# A minibinder against a LysM domain, residue by residue

The starting design was a 94-residue minibinder that laid helices 1 and 4 against a LysM domain-containing protein from Roseisolibacter.

Target sequence, possibly a single domain of that protein: MTTQSDIAAALQRQGVNVYGLQVSGSEVRGTVGTEADRDKAQQAIRAVASDAQVSLQVNSGFADQATRSGEATAGRTYTVKAGDTLSKIAKDVYGDASQWKKIHAANRDAIPNPDMIHPGQELQLP

Starting binder: SEEALREELEAFANEIFNEAVDELEGLDDPEDWKEALIKITKNYAEKTKNPLFKYVAERALERVEKMDMSGMTKQSAHIRFDDILDEAIEEALN

Co-folded model of the target and the binder:
């Protein structure tokens, strides 16, 4: 049986970040920053779970998370897009929209009002 | 214990909240947000068998039906709905 740990390890070996990864039965869900990362992630997942039903969303707000291969990245960031809410960003990052308060707290100086985020704004993801 | 019961109710509310955030994605009209929130909350009130959890969903539904959407952004609608769910939990635990 292929587990979430097996899938996460496969994704790590391919150097692709999948945010909010969730595995339920044969279904694998999550969010990536680019179309190329979606393709790469699908290949990696199917290599260890050939019958997986892969459903990956693309959210370009994560596209600036490029890291050199083999190096840890201190803090993750997200670039706000038109129509974004903190709740939806939290769901994409953590799989849990209720964690929007965590994002707001980490960015309180830049967004004192959680309703007022703007396209192009860079948020720290704690 | 009351702590354990509160945690269960909060998890139930978070399940509803997460579904609400998904359903409001792509909707731009505040009255469509309200209709989606009503539909989601009503479904939980109808399908939930545990009487306390059902009571919470029913109390939340009453409050959602009375939401004033004027001037709301989508994030402020999320915040108000989260508060409604918390208010319903507190009512159930009194």
């Amino acid at each position: 049986m292929t587990t979430q740990s097996d899938i996460a390890a496969a994704l790590q070996r391919q150097g692709v970040n999948v945010y909010g990864l969730q595995v339920s039965g044969s279904e694998v869900r999550g969010t990536v920053g680019t179309e190329a990362d979606r393709d790469k992630a699908q290949q990696a997942i199917r290599a260890v779970a050939s019958d997986a039903q892969v459903s990956l969303q693309v959210n370009s707000g994560f596209a600036d998370q490029a890291t050199r291969s083999g190096e840890a990245t201190a803090g993750r960031t997200y670039t706000v897009k038109a129509g974004d809410t903190l709740s939806k960003i939290a769901k994409d990052v953590y799989g849990d929209a209720s964690q929007w308060k965590k994002i707001h707290a980490a960015n309180r100086d830049a967004i004192p009002n959680p309703d007022m985020i703007h396209p192009g704004q860079e948020l720290q993801l704690p | 214990s009351e702590e354990a019961l509160r945690e269960e109710l909060e998890a139930f509310a978070n399940e509803i909240f997460n579904e609400a955030v998904d359903e409001l994605e792509g909707l731009d009209d505040p009255e469509d947000w309200k209709e989606a929130l009503i539909k989601i909350t009503k479904n939980y009130a109808e399908k939930t068998k545990n009487p306390l959890f059902k009571y919470v969903a029913e109390r939340a539904l009453e409050r959602v039906e009375k939401m004033d959407m004027s001037g709301m952004t989508k994030q402020s609608a999320h915040i108000r709905f989260d508060d409604i769910l918390d208010e319903a939990i507190e009512e159930a635990l009194n």

On helix 1, F17 covered target A97, S98 and W100, V21 met target S87, K88 and A97, and N18 and D22 added polar contacts. On helix 4, Q75 and H78 gathered around target T85 and S87, while I79 rested against target W100.

All structures and effects here came from computational assessment of the interface, with nothing measured experimentally. Each step was made on the best design so far, called the parent, and compared with it.

## Both helices around target A97 and W100

The first step combined F17W and V21I, and the design ranked far lower. No reliable binding arrangement emerged. Both side chains grew beside target A97, so crowding was plausible, but neither change could be blamed alone.

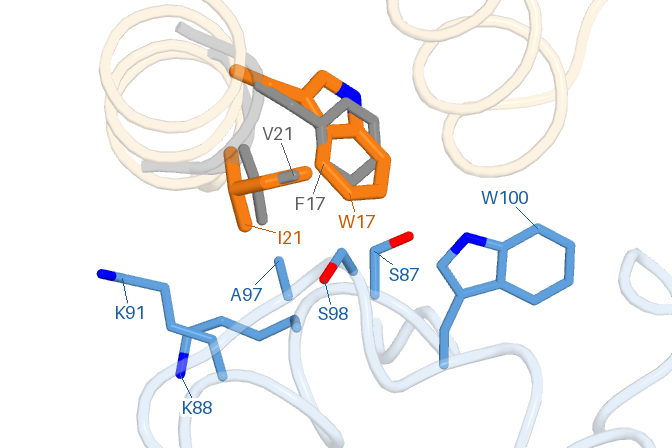
F17W and V21I near target S87, A97 and W100, with old side chains gray, new ones orange and target residues blue. Dashes in these pictures mark polar contacts in a single prediction; only those that persist from model to model count as bonds in the text.

D82S, on helix 4, was predicted to improve binding and gave a new parent. The aspartate had only grazed target W100 and K101, whereas serine settled against W100. A small neutral group probably suited the indole better than a carboxylate, which is costly to strip of water. Binder Q75 also traded its hydrogen bonding to target S87 for the P114 backbone.

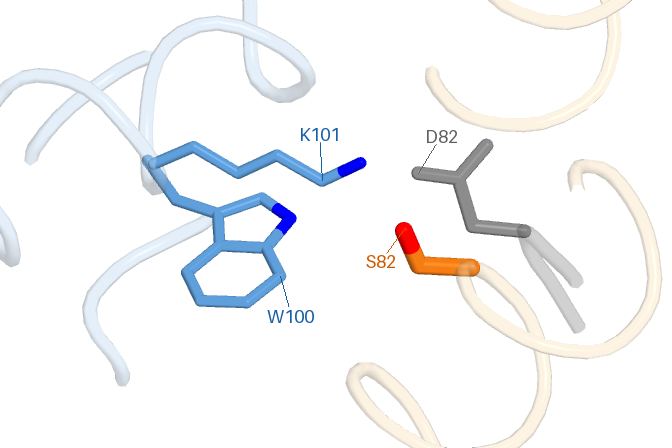
D82S beside target W100 and K101.

With N18G and Q75Y together, predicted binding was much weaker. N18 had hydrogen-bonded to target D96 and the A97 backbone, and Q75 to the backbone of target L86 and P114. The variant could not be placed with confidence. Losing both amides was a likely cause, though glycine may also have loosened helix 1.

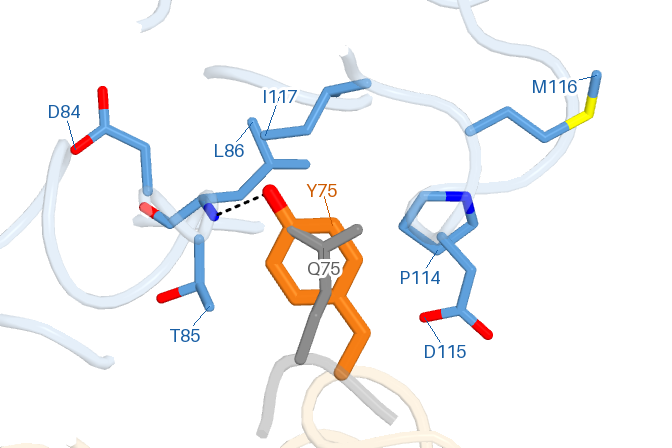
Q75Y near target T85, L86, P114 and D115.

Pairing F17H with Q75M was expected to reduce affinity greatly. Histidine touched only target A97, where phenylalanine had also reached S87, S98 and W100. Methionine lay against target T85, L86, W100 and D115, but could not donate glutamine's hydrogen bonds to the backbone. Either loss could have mattered.

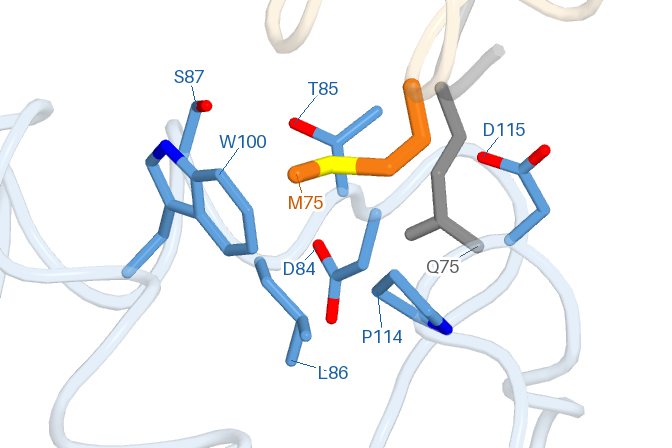
Q75M among target T85, L86, W100 and D115.

## Helix 3

L61K ranked about the same and was not kept. Neither side chain at this helix 3 position made steady contact with the target, which fitted the neutral result.

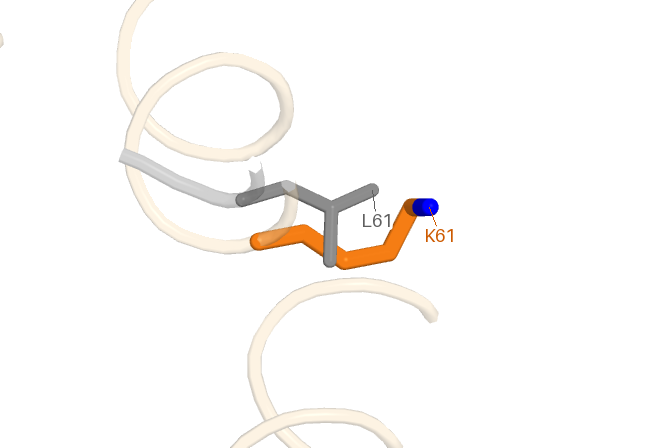
L61K, with no target residue close enough to draw.

## Helix 1 over target S87 and A97

For V21A, predicted affinity was far lower. Valine had spanned target S87 and A97, while alanine touched K88 instead. Across the interface, binder Q75 and H78 lost hydrogen bonds to target P114 and T85, respectively. Valine's branched bulk apparently helped seat both helices.

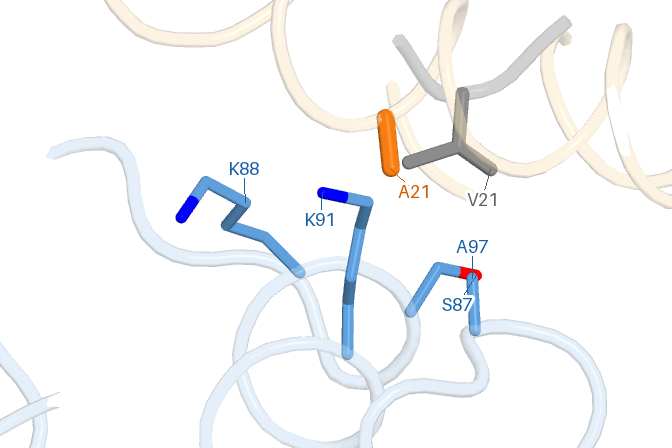
V21A near target S87, K88, K91 and A97.

F17T was predicted to impair binding. The ring had stretched across target S87, A97, S98 and W100, but threonine scarcely reached A97. It was probably too short and polar to cover this patch, and it also tends to suit helices poorly.

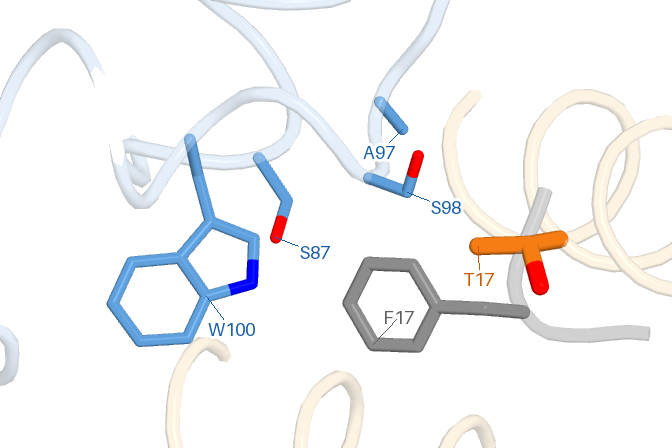
F17T facing target S87, A97, S98 and W100.

The next step made V21N and K74T, and ranked far lower. Asparagine stayed against target A97 and hydrogen-bonded to S87, while threonine preserved lysine's contact with target T85. However, binder H78 lost its hydrogen bond to T85, as it had with V21A. That parallel suggested a need for nonpolar bulk at 21, although K74T may have contributed.

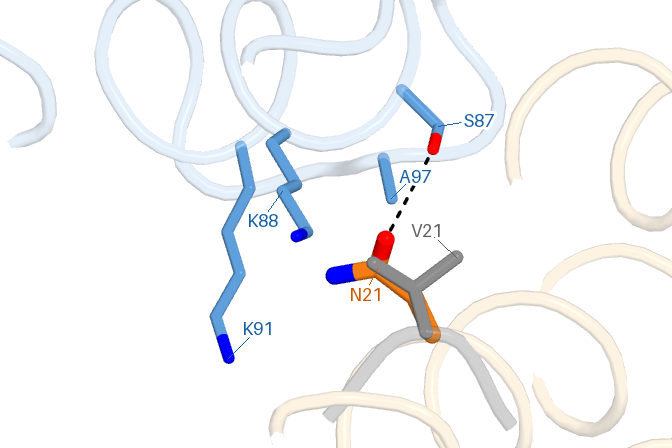
V21N beside target S87, K88, K91 and A97.

## Helix 4 and the target's loops

Q75N was expected to enhance affinity and was carried forward. The shorter amide kept the hydrogen bonds to the backbone of target L86 and P114, and also bonded to that of D115. Along the helix, binder S82 gained a hydrogen bond to target W100. Asparagine seemingly matched the spacing of these loops better, with less flexibility to lose on binding.

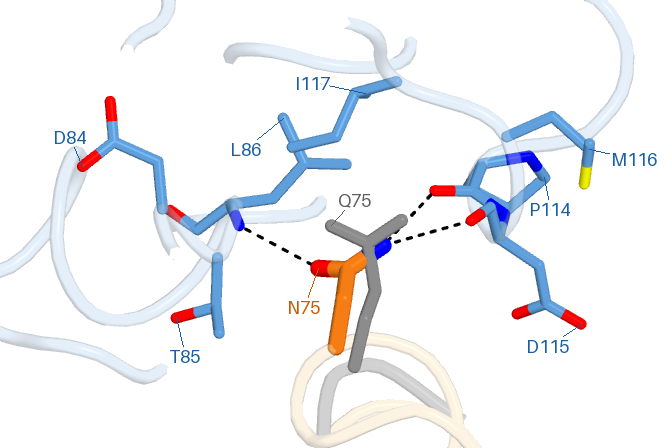
Q75N among target T85, L86, P114, D115 and I117.

After N75S, predicted binding was weaker, so asparagine stayed. Serine touched target T85 and D115 but made none of the backbone hydrogen bonds. Shortness alone was evidently not enough: a hydroxyl probably could not bridge the loops as the amide had.

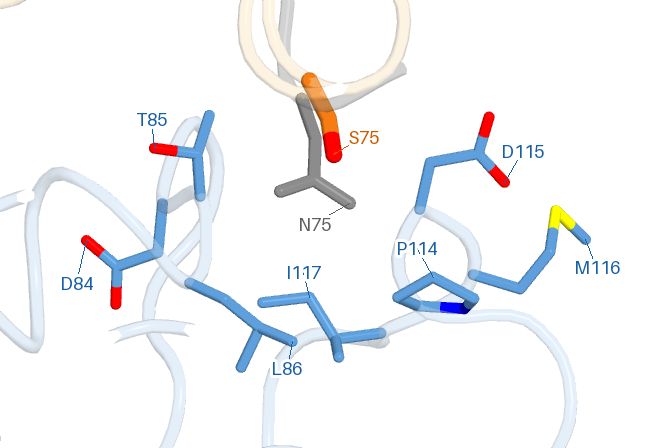
N75S near target T85, L86, P114 and D115.

## Either side of target S87

F17L with H78E ranked higher, and both entered the parent. Leucine retained target A97 and S98 but gave up S87 and W100. Glutamate kept histidine's hydrogen bond to target T85 and its contact with S87. Its charge might have suited nearby target K88, though no salt bridge appeared.

Binder N18 also turned from target D96 toward K91 and the G95 backbone. That shift had accompanied the lower-ranking F17T too, so the contacts did not clearly explain the gain.

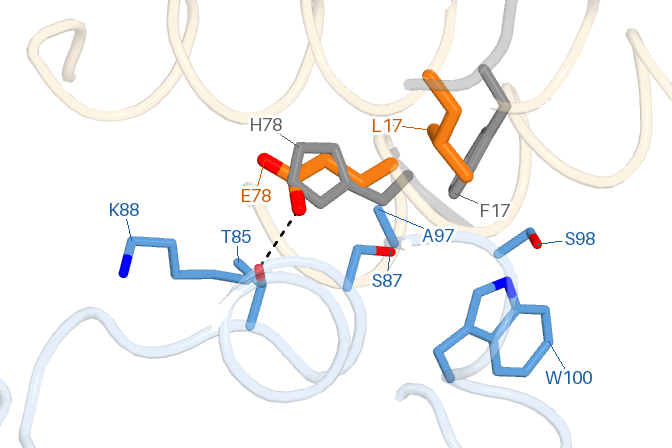
F17L and H78E around target T85, S87, K88, A97 and S98.

## The rim near target D96 and positions beyond it

N14S plus A77M left predicted affinity essentially unchanged, and the parent stood. Serine hydrogen-bonded to target D96, which asparagine had simply touched, while position 77 had no steady target contact before or after. A hydrogen bond at the rim may earn little because water competes for both partners.

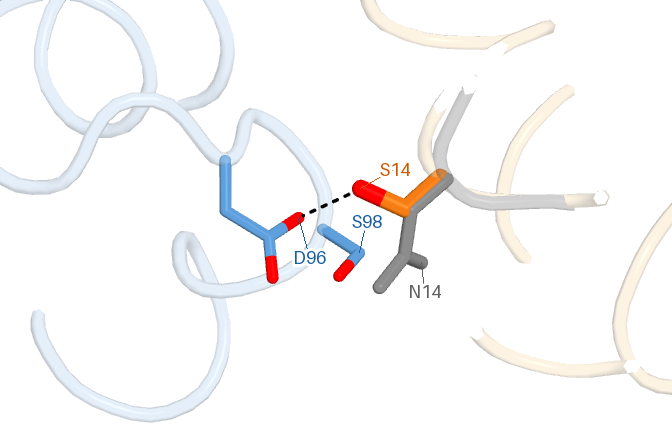
N14S beside target D96 and S98.

N14S was then paired with K49G, and the design again ranked level with the parent. The bond to target D96 returned, and binder D83 gained a salt bridge to target K101, with no evident net benefit. Loop position 49 stayed out of the interface. Neither change was retained.

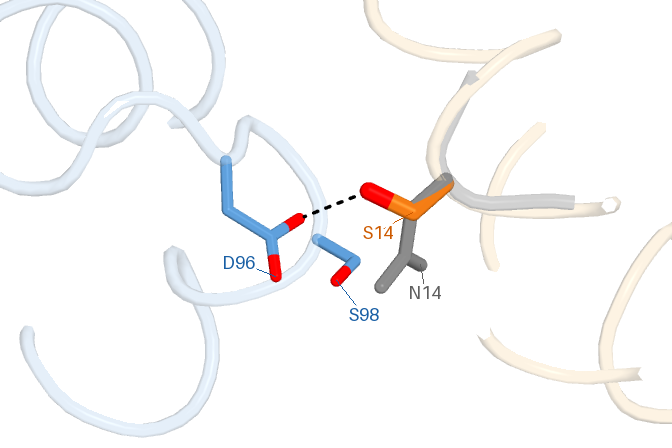
N14S, from the pairing with K49G, near target D96 and S98.

E19R made no appreciable difference to predicted binding and was dropped. Although on helix 1, neither residue steadily engaged the target, which probably explained why reversing the charge was tolerated.

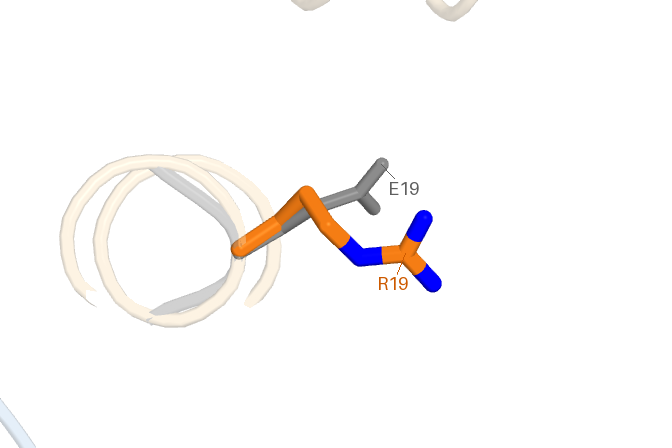
E19R, with no target residue within drawing range.

When N14S came with D83R, predicted affinity was higher, and this design became the parent. Serine again bonded to target D96. Aspartate at 83 had brushed target W100 and K101, and arginine brushed W100 and P114. Since the other N14S pairs had been neutral, D83R was the likelier contributor, but it was never tested alone and such faint contacts did not explain the gain.

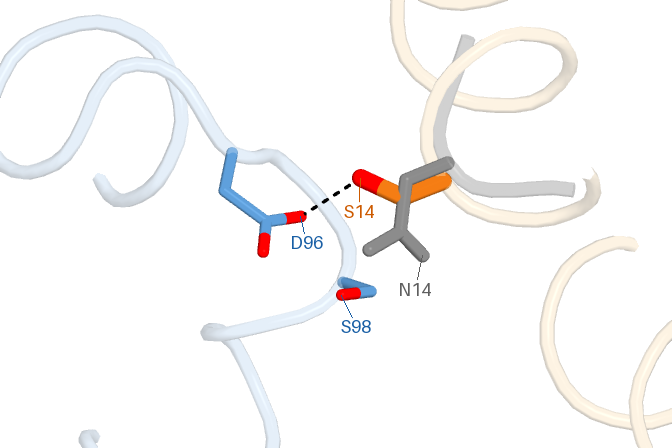
N14S, from the pairing with D83R, next to target D96 and S98.

## Helix 4 against target W100 and P114

I79K was predicted to impair binding severely. Lysine kept isoleucine's contacts with target W100 and P114 and even added a salt bridge to D115. The likely cost was placing a flexible, charged side chain against tryptophan and proline rings, where a compact hydrophobe had fitted well.

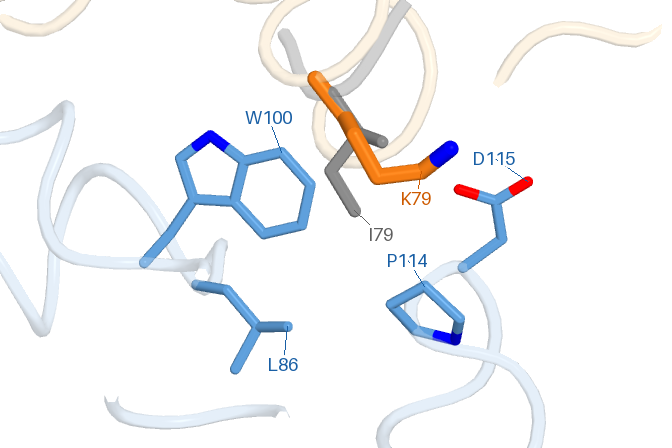
I79K among target L86, W100, P114 and D115.

## Helix 1 along target K88, K91 and A97

The combination of N18W and E25N ranked lower. Tryptophan still touched target K91 but lost asparagine's hydrogen bonds to the G95 and A97 backbone. In the binder's adjoining loop, N25 made fuller contact with target K88 than glutamate had, though without the complementary charge. The lost backbone bonds seemed the likelier cause, but the changes were not separated.

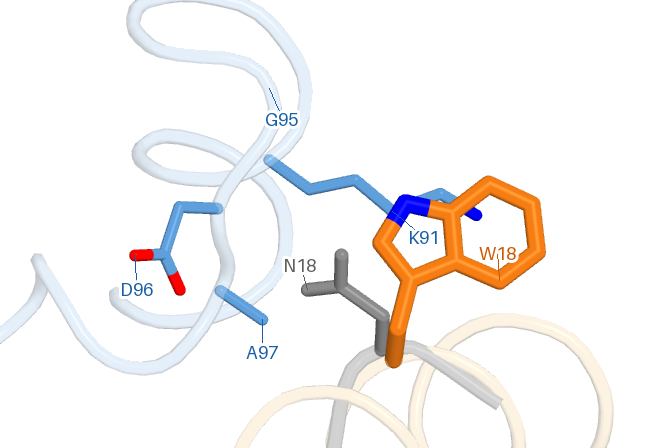
N18W near target K91, G95, D96 and A97.

L17F together with K74I was expected to reduce affinity. Phenylalanine regained target S87 and W100, while binder N18 swung back to target D96, and both it and binder V21 lost contact with target K91. Isoleucine touched target T85 as lysine had. The ring's broader coverage thus did not ensure a higher rank, although K74I could have been responsible.

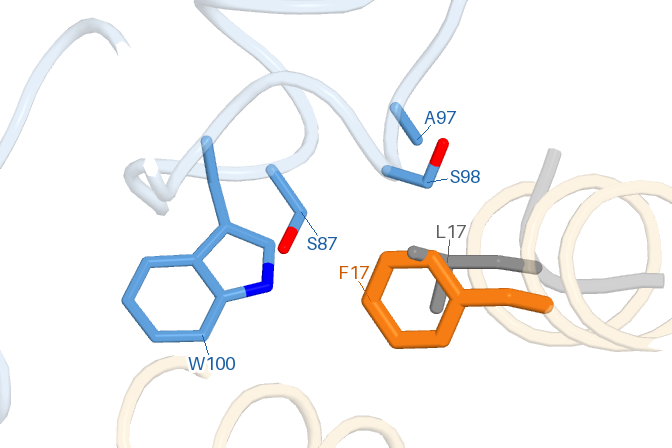
L17F facing target S87, A97, S98 and W100.

With D22N, predicted binding was about as strong as before, and aspartate was retained. A hydrogen bond to target K91 replaced the salt bridge, suggesting that a neutral polar partner served this lysine about equally well.

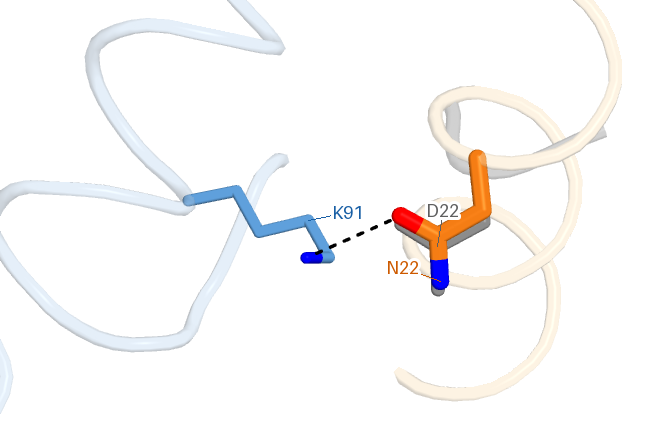
D22N beside target K91.

## The whole interface

The best design carried N14S, F17L, Q75N, H78E, D82S and D83R. It ranked far higher than the start, and its interface was predicted with confidence.

Final binder: SEEALREELEAFASEILNEAVDELEGLDDPEDWKEALIKITKNYAEKTKNPLFKYVAERALERVEKMDMSGMTKNSAEIRFSRILDEAIEEALN

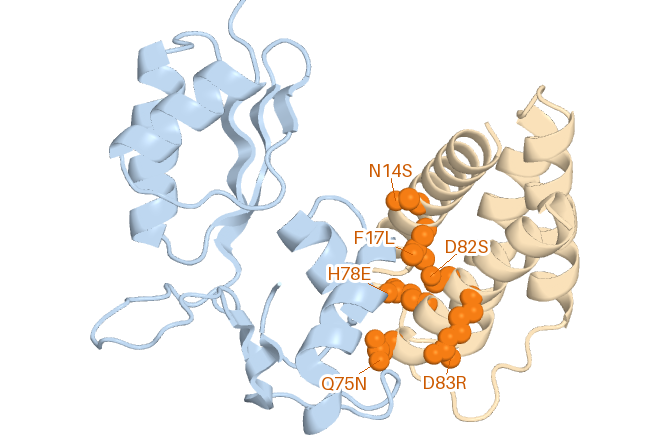
The final complex, with the target pale blue, the binder pale orange and side chains that differ from the start as orange spheres.

On helix 4, the predictions favored a short amide at 75, where asparagine bonded to the backbone of target L86, P114 and D115. They also favored hydrophobic isoleucine at 79 and small, neutral serine at 82, both against target W100. Binder E78 hydrogen-bonded to target T85, but like L17, S14 and R83, it advanced only as part of a pair. Binder D86 formed a salt bridge with target K101 and was never varied.

On helix 1, the predictions favored valine at 21 over target S87 and a sizeable hydrophobe such as leucine at 17 over target A97 and S98. Asparagine at 18 supplied backbone hydrogen bonds, and either aspartate or asparagine at 22 suited target K91.

The modelled results argued against small or polar residues at 17 and 21, lysine at 79, and giving up the amides at 18 and 75, though some of that evidence came from paired changes. They also discouraged enlarging 17 and 21 together, and offered little reward for changes away from the interface.